# Changing a minibinder against ribosomal protein uS15

The target is the bacterial small ribosomal subunit protein uS15.

Target sequence: MLTKQKKKNVIKKFQQHDGDTGSSEVQVAILSAEIDELAGHLKLHHKDHSSRRGLLRKVGERRRLLRYLQKEDSKSYEQLVKKLNLKQAKALLKTADLDGDMTDSDNAEDNS

Starting minibinder: NEELIRLARLLERLEERVESKLDNFQDAYAKTDDKEIINEAFDELDNAMEVYMRIEDKYEAALQ

Structure prediction before any mutation:
Amino acid sequence: MLTKQKKKNVIKKFQQHDGDTGSSEVQVAILSAEIDELAGHLKLHHKDHSSRRGLLRKVGERRRLLRYLQKEDSKSYEQLVKKLNLKQAKALLKTADLDGDMTDSDNAEDNS
Amino acid sequence: NEELIRLARLLERLEERVESKLDNFQDAYAKTDDKEIINEAFDELDNAMEVYMRIEDKYEAALQ
């Protein structure tokens, strides 16, 4: 996926201190680069089911790290989001899709 | 068992939703260099994954 050189460049760009190869910030940055590579691959190979599952796994892993970082160090989270050009306007703001998929009919209120 | 069946059906619908959001993200990624449009499509995918993962956790708990 990423070459060793690309990974080194990402680590150097996002490290929090010399020798940082595993902080949440570095891991999010690596996952973001891997997601971009998989998205580019899937642009050419849209039926590659294995790559689609890999992309979704990386999105989930990145989601967990971002939530952790937002709780633990909101300043670093904001800097990382800005540096990666991420918008968080809808992140966890609402589970509207799930709420709409559950019951929203109160005229038939058979469970409450 | 009824809870397992309900959660399995919900997971199927959520998986379809995740795949739809992934299609939207891939489409945005292919069509434009506008990072705001790409990021919005990604945020929708990211949220759908979070919801799927929460229900997956409930399904796993119900298997015990």

Every structure and binding outcome here is a prediction from computer modelling, not a measurement.

## 1. F25Y

With F25Y, predicted binding improved. This position on the binder's first helix lay against the target's A39 both before and after. The pose shifted, bringing the binder's L14 against target L98 and taking its F42 off target V59. Tyrosine keeps the aromatic ring and adds a hydroxyl, but no new hydrogen bond appeared, so the contacts did not clearly explain the gain. F25Y was carried forward.

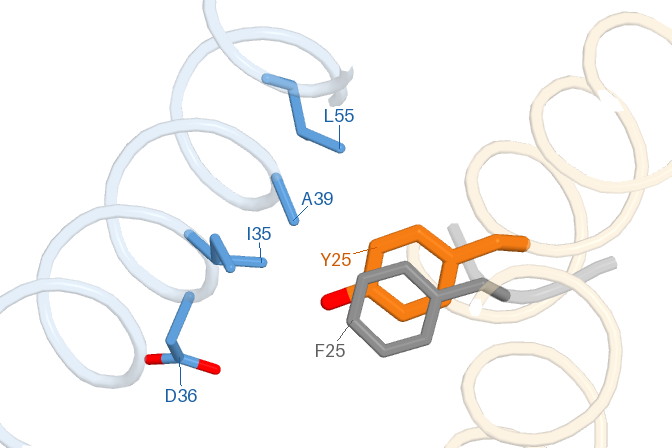
F25Y beside target I35, D36, A39 and L55, with the old side chain in gray, the new one in orange and target residues in blue. The close-ups each come from a single predicted structure, whose polar contacts are dashed; the text counts only contacts that most of the models share.

## 2. Y29Q, V51Y and R54A

Compared with the best design so far, the binder carrying Y29Q, V51Y and R54A showed a large loss of predicted affinity. Y29, on the first helix, had hydrogen bonded to target D36 while covering A39 and G40. Glutamine instead reached the A39 backbone and K43. On the second helix, Y51 traded target L98 for T95 and M102, while position 54 only grazed target R67 either way. Losing the Y29 ring was a plausible cause, though the pose shifted and no change was tested alone.

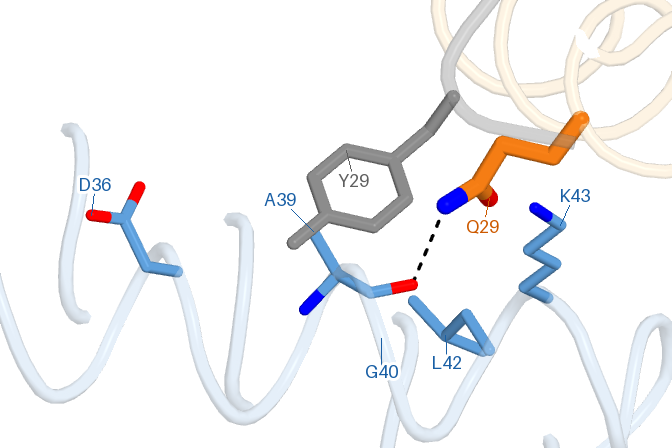
Y29Q with target D36, A39, G40, L42 and K43.

## 3. M53N

The M53N binder fell far short of the best design so far in predicted binding. M53, on the second helix, had rested against target G60, R63 and R64; with asparagine, the model could not place the binder reliably. Methionine is long and flexible enough to cover a glycine and the nonpolar stems of neighbouring arginines, which a short, polar amide probably could not do.

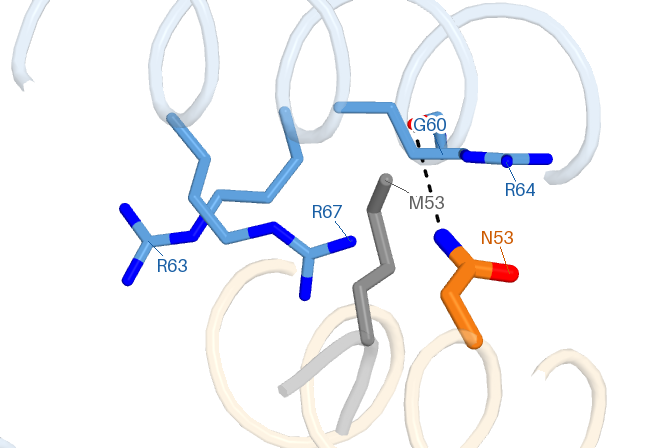
M53N with target G60, R63, R64 and R67.

## 4. L22E, Q26D and N39T

Combining L22E, Q26D and N39T brought a steep drop in predicted affinity and left the binding pose uncertain. The binder's L22 had nestled against target R52, L55 and L56, and its Q26 had touched L42 and hydrogen bonded to R52. Binder N39 had only brushed target N85. Acids might seem good partners for R52, but a charge beside two leucines was probably costly. The individual effects could not be separated.

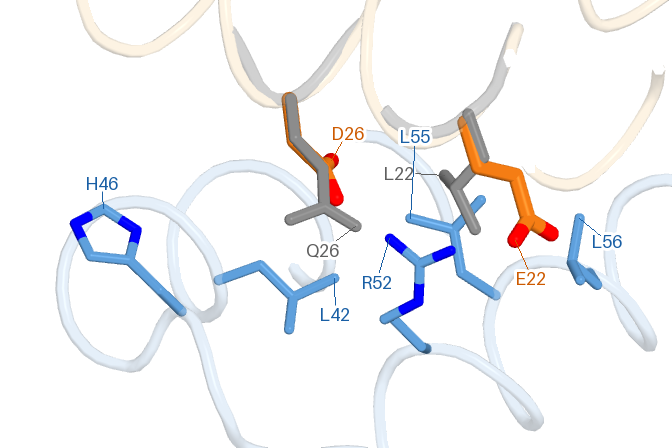
L22E and Q26D, laid onto the earlier pose, with target L42, H46, R52, L55 and L56.

## 5. D23Y, F42Y and V51M

Grafting D23Y, F42Y and V51M onto the best design so far greatly loosened its predicted grip, and no dependable pose emerged. The binder's D23 had formed a salt bridge with target R52, its F42 had sat against I35 and R62, and its V51 against L98. Lost charge pairing, a hydroxyl in a partly nonpolar spot or extra length at position 51 could each have contributed.

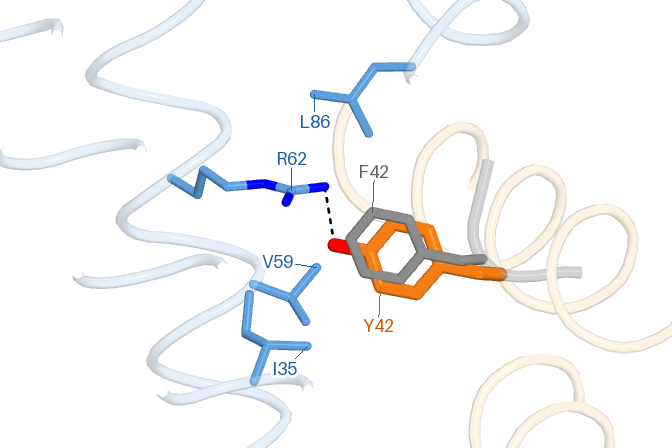
F42Y with target I35, V59, R62 and L86.

## 6. L22A, D43S and M53N

In silico, the affinity of the L22A, D43S and M53N variant declined sharply, with no trustworthy placement on the target. Alanine removed most of the side chain that had met target R52, L55 and L56, and serine removed the charge that had paired with target K87. M53N had caused a similar collapse alone, so this design said little about the other two changes.

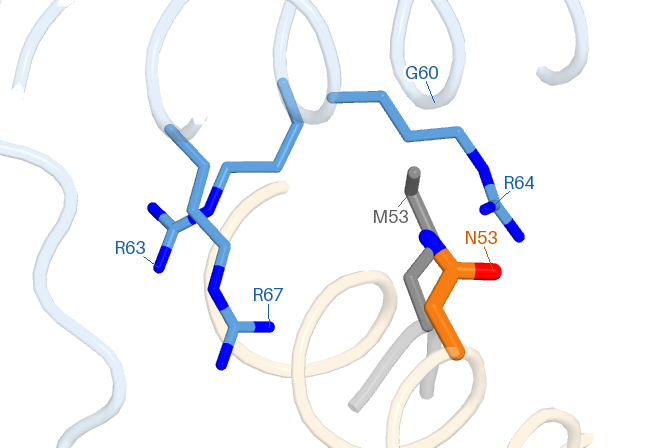
M53N with target G60, R63, R64 and R67.

## 7. D43E and R54Q

With D43E and R54Q, both on the second helix, modelled binding improved. D43 had formed a salt bridge with target K87; the longer glutamate stayed against that residue but hydrogen bonded to its backbone instead. R54 had only skimmed target R67, whereas Q54 settled against L93. The binder's L14 lost touch with target L98.

Extra reach at position 43 may have helped, as may removing a positive charge near the target's arginines. Both changes were kept, joining F25Y.

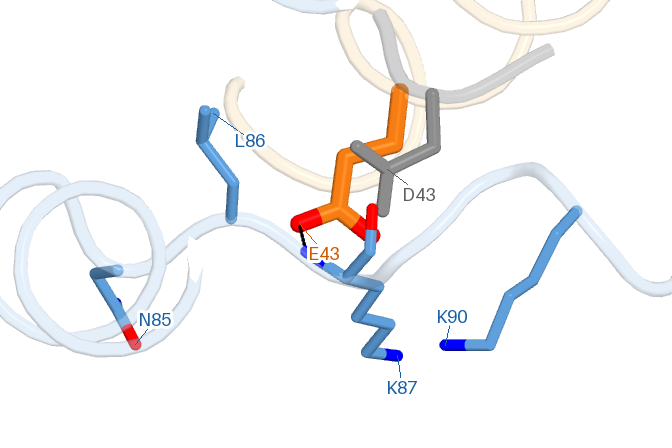
D43E with target N85, L86, K87 and K90.

## 8. V18Y, F42Q and D46W

Against the best design so far, the binder with V18Y, F42Q and D46W lost much of its predicted affinity and had no well-defined pose. V18 had touched target L56, F42 had met I35 and R62, and D46 had formed salt bridges with R62 and R63. The changes added two bulky rings, removed another and erased an acid well suited to those arginines. Any of these might have disrupted the fit.

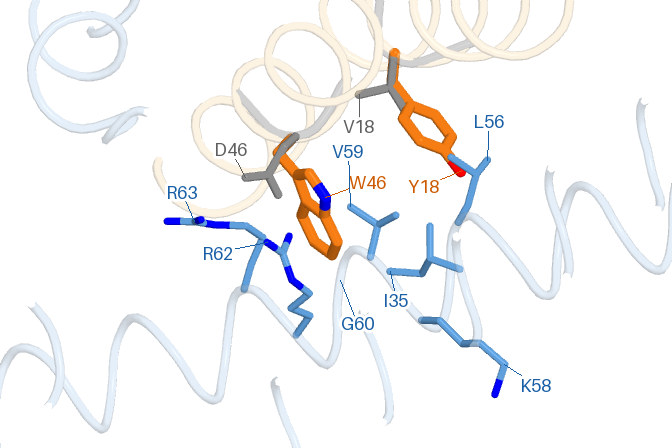
D46W and V18Y, laid onto the earlier pose, with target I35, L56, K58, V59, G60, R62 and R63.

## 9. M53N

M53N, now added to the design carrying D43E and R54Q, was predicted to bind far worse than that design. The methionine had lain along target R63 and R64, and without it the model again found no convincing pose. The gain from design 7 evidently could not make up for a short, polar residue here.

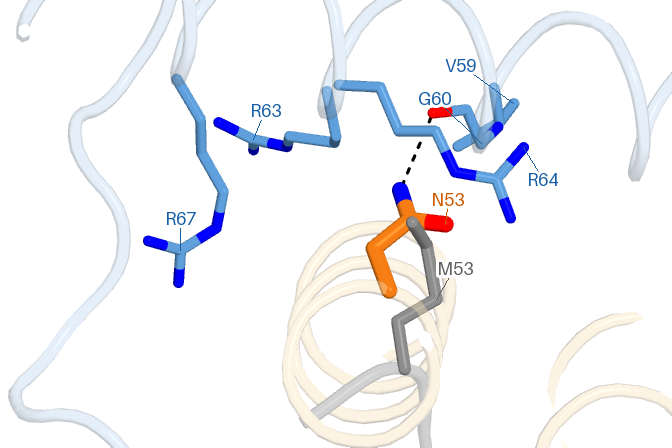
M53N with target V59, G60, R63, R64 and R67.

## 10. V18N, D23Q and N47M

The V18N, D23Q and N47M variant gained predicted affinity. On the first helix, N18 gave up valine's contact with target L56, and Q23 replaced the salt bridge to target R52 with a hydrogen bond. On the second, N47 had hardly reached target A89 and L92, while methionine fitted against both.

Elsewhere, the binder's Y25 picked up target L55, its E43 reached L86, its Q26 leaned on R52 instead of L42, and its L10 left L98. Better coverage of the nonpolar A89 and L92 was an appealing explanation, but M47 was not tested alone. All three changes were carried forward.

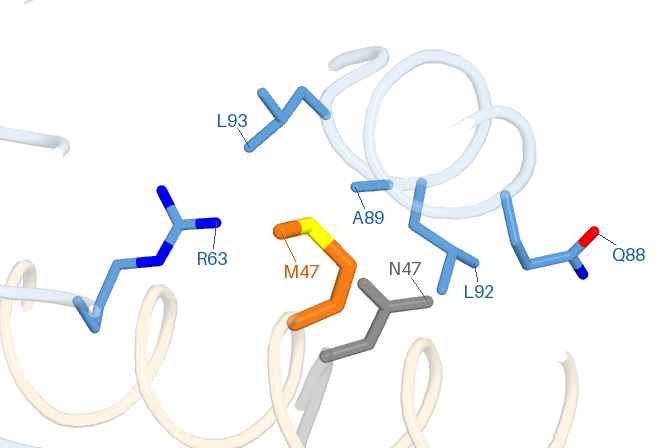
N47M with target R63, Q88, A89, L92 and L93.

## 11. E12D and E43G

Adding E12D and E43G to the best design so far substantially weakened its modelled hold. Binder position 12 had no lasting target contact with either acid. E43, however, had lain along target L86, K87 and Q88 and bonded to the K87 backbone, and glycine retained none of this. Glycine also tends to destabilize helices, making E43G the likelier cause.

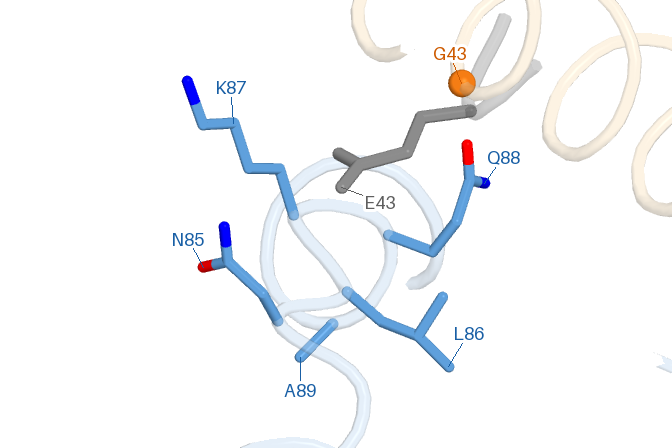
E43G with target N85, L86, K87, Q88 and A89.

## 12. Y25F and E36L

For the Y25F and E36L variant, computed affinity declined. Phenylalanine kept tyrosine's contacts with target A39 and L55. Leucine, on the binder's second helix, could not replace E36's salt bridge with target K87, and the binder's E43 slipped off target L86. The lost charge pair may have mattered, but design 1 had already favored tyrosine at position 25, so both changes were suspects.

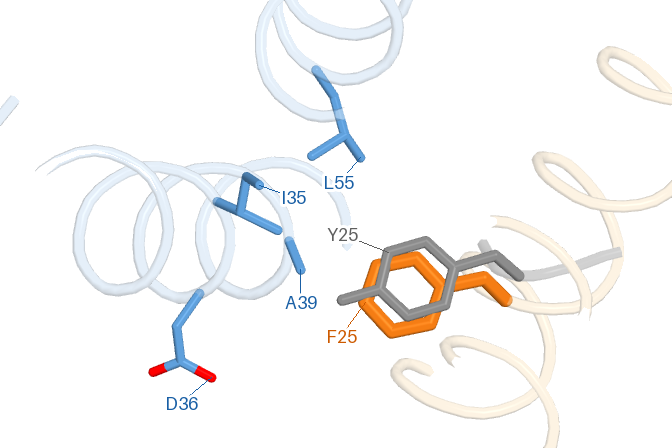
Y25F with target I35, D36, A39 and L55.

## 13. E56R

With E56R, predicted binding held about steady. The glutamate, late in the binder's second helix, had formed a salt bridge with target R64, while arginine placed a positive charge near target R67. The contacts did not explain why this cost so little; perhaps the position was exposed enough for water to screen the charges. The change was not kept.

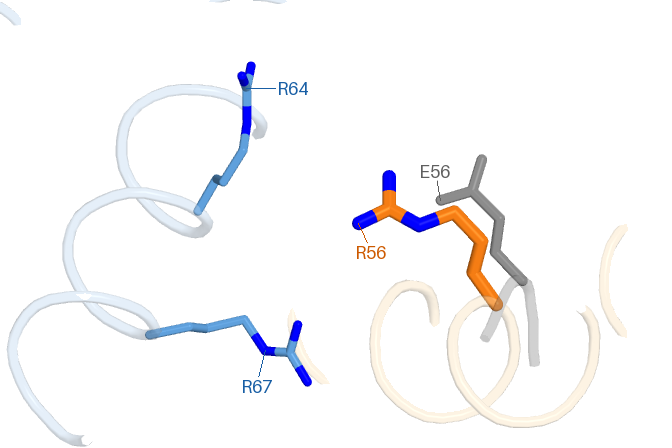
E56R with target R64 and R67.

## 14. L22V, Y29D and E44Q

Relative to the best design so far, the binder carrying L22V, Y29D and E44Q showed a major loss of predicted affinity, and its pose became uncertain. Valine shortened the side chain facing target R52, L55 and L56. Aspartate removed the ring spanning target D36, A39, G40 and K43, and likely put a negative charge near D36. Binder E44 had made no consistent contact, so the first two changes were the more probable causes.

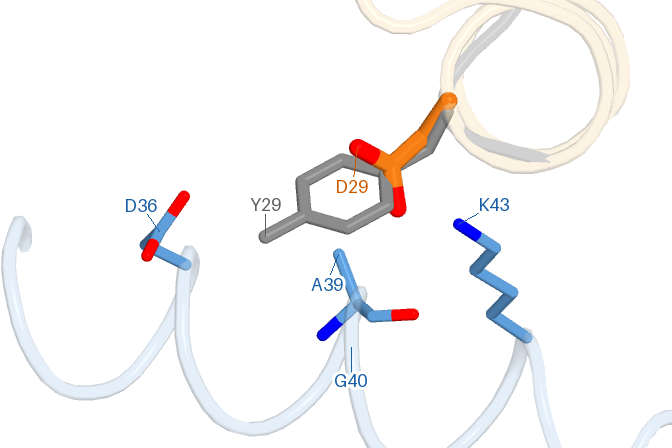
Y29D, laid onto the earlier pose, with target D36, A39, G40 and K43.

## 15. E19D, Y29R and E43D

A binder with E19D, Y29R and E43D performed far below the best design so far in modelled binding. D19 preserved glutamate's interactions with target R52. R29 formed a salt bridge with target D36 and still touched A39, but no longer covered G40. The shorter D43 touched target K87 while losing its backbone, L86 and Q88. A new salt bridge apparently could not offset the poorer fit at positions 29 and 43.

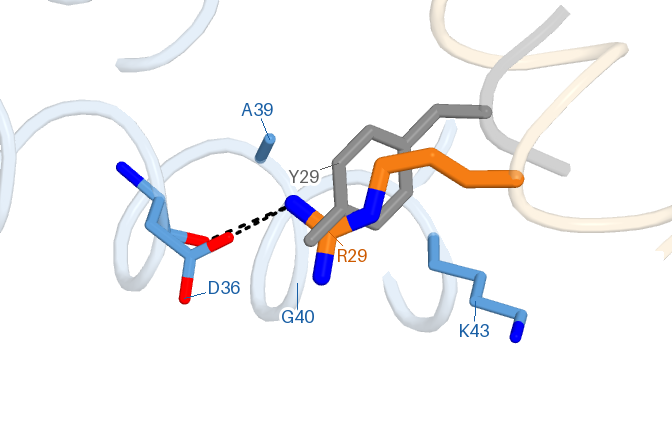
Y29R with target D36, A39, G40 and K43.

## 16. Q26S

The single change Q26S produced a large predicted affinity loss. Glutamine had rested against target R52 and hydrogen bonded to it, whereas serine only brushed target L42 and K43. The binder's Y25 also lost target L55, and its Y29 lost the bond to the D36 backbone. New contacts with target K43 and A91 did not compensate. Serine was probably too short to reach R52 and steady this stretch of the first helix.

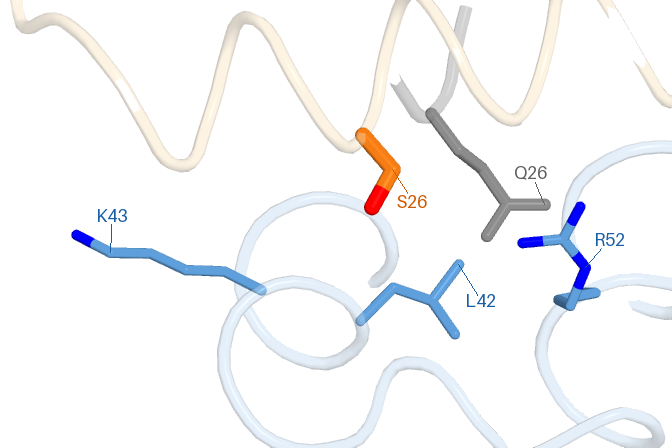
Q26S with target L42, K43 and R52.

## 17. R13K and Y25W

Introducing R13K and Y25W greatly loosened the predicted grip of the best design so far. The binder's R13 had only grazed target D106, and lysine made no lasting contact. Tryptophan still met target A39 and L55, but the pose shifted: binder Y29 lost its hydrogen bonds to target D36, and binder E19 lost its backbone bond to target R52. The larger ring may have pushed the helix out of place, though it was not tested alone.

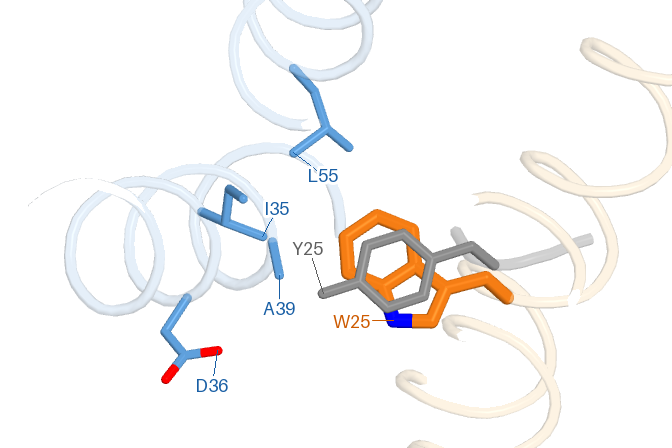
Y25W with target I35, D36, A39 and L55.

## What the predictions favor

The best design overall was design 10, carrying V18N, D23Q, F25Y, D43E, N47M and R54Q. It was predicted to bind far better than the starting binder, with a confidently modelled interface.

Final sequence: NEELIRLARLLERLEERNESKLQNYQDAYAKTDDKEIINEAFEELDMAMEVYMQIEDKYEAALQ

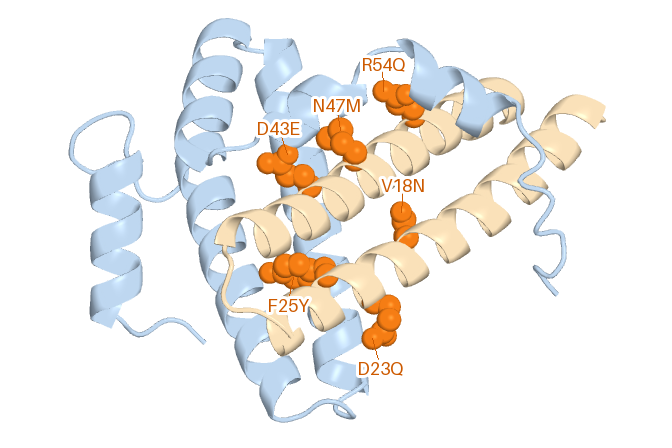
The whole final complex, with the target in pale blue, the binder in pale orange and side chains that differ from the start as orange spheres.

The clearest preferences came from single changes. The predictions favored a long, nonpolar methionine at binder position 53, against target G60 and the neighbouring arginines; glutamine at 26, long enough to bond with target R52; and tyrosine over phenylalanine at 25, beside target A39 and L55.

Combined changes gave less certain support for the rest. On the binder's first helix, the predictions favored leucine at 22 against target L55 and L56, and tyrosine at 29 to cover target A39 and G40 while bonding to D36. On the second, they favored phenylalanine at 42 against target I35 and R62, glutamate at 43 to reach the K87 backbone, and methionine at 47 against A89 and L92. The binder's acidic E36, D46, E50 and D57 complemented target K87, R62, R63 and R67, although none was changed alone.

The predictions argued against shortening side chains at binder positions 22, 26, 43 and 53, replacing the ring at 29, or enlarging the one at 25. Salt bridges were not all essential, since those at 23, 43 and 56 were given up in designs that did as well or better. Overall, the modelled target favored side chains long enough to cover its nonpolar patches and reach its hydrogen-bonding groups.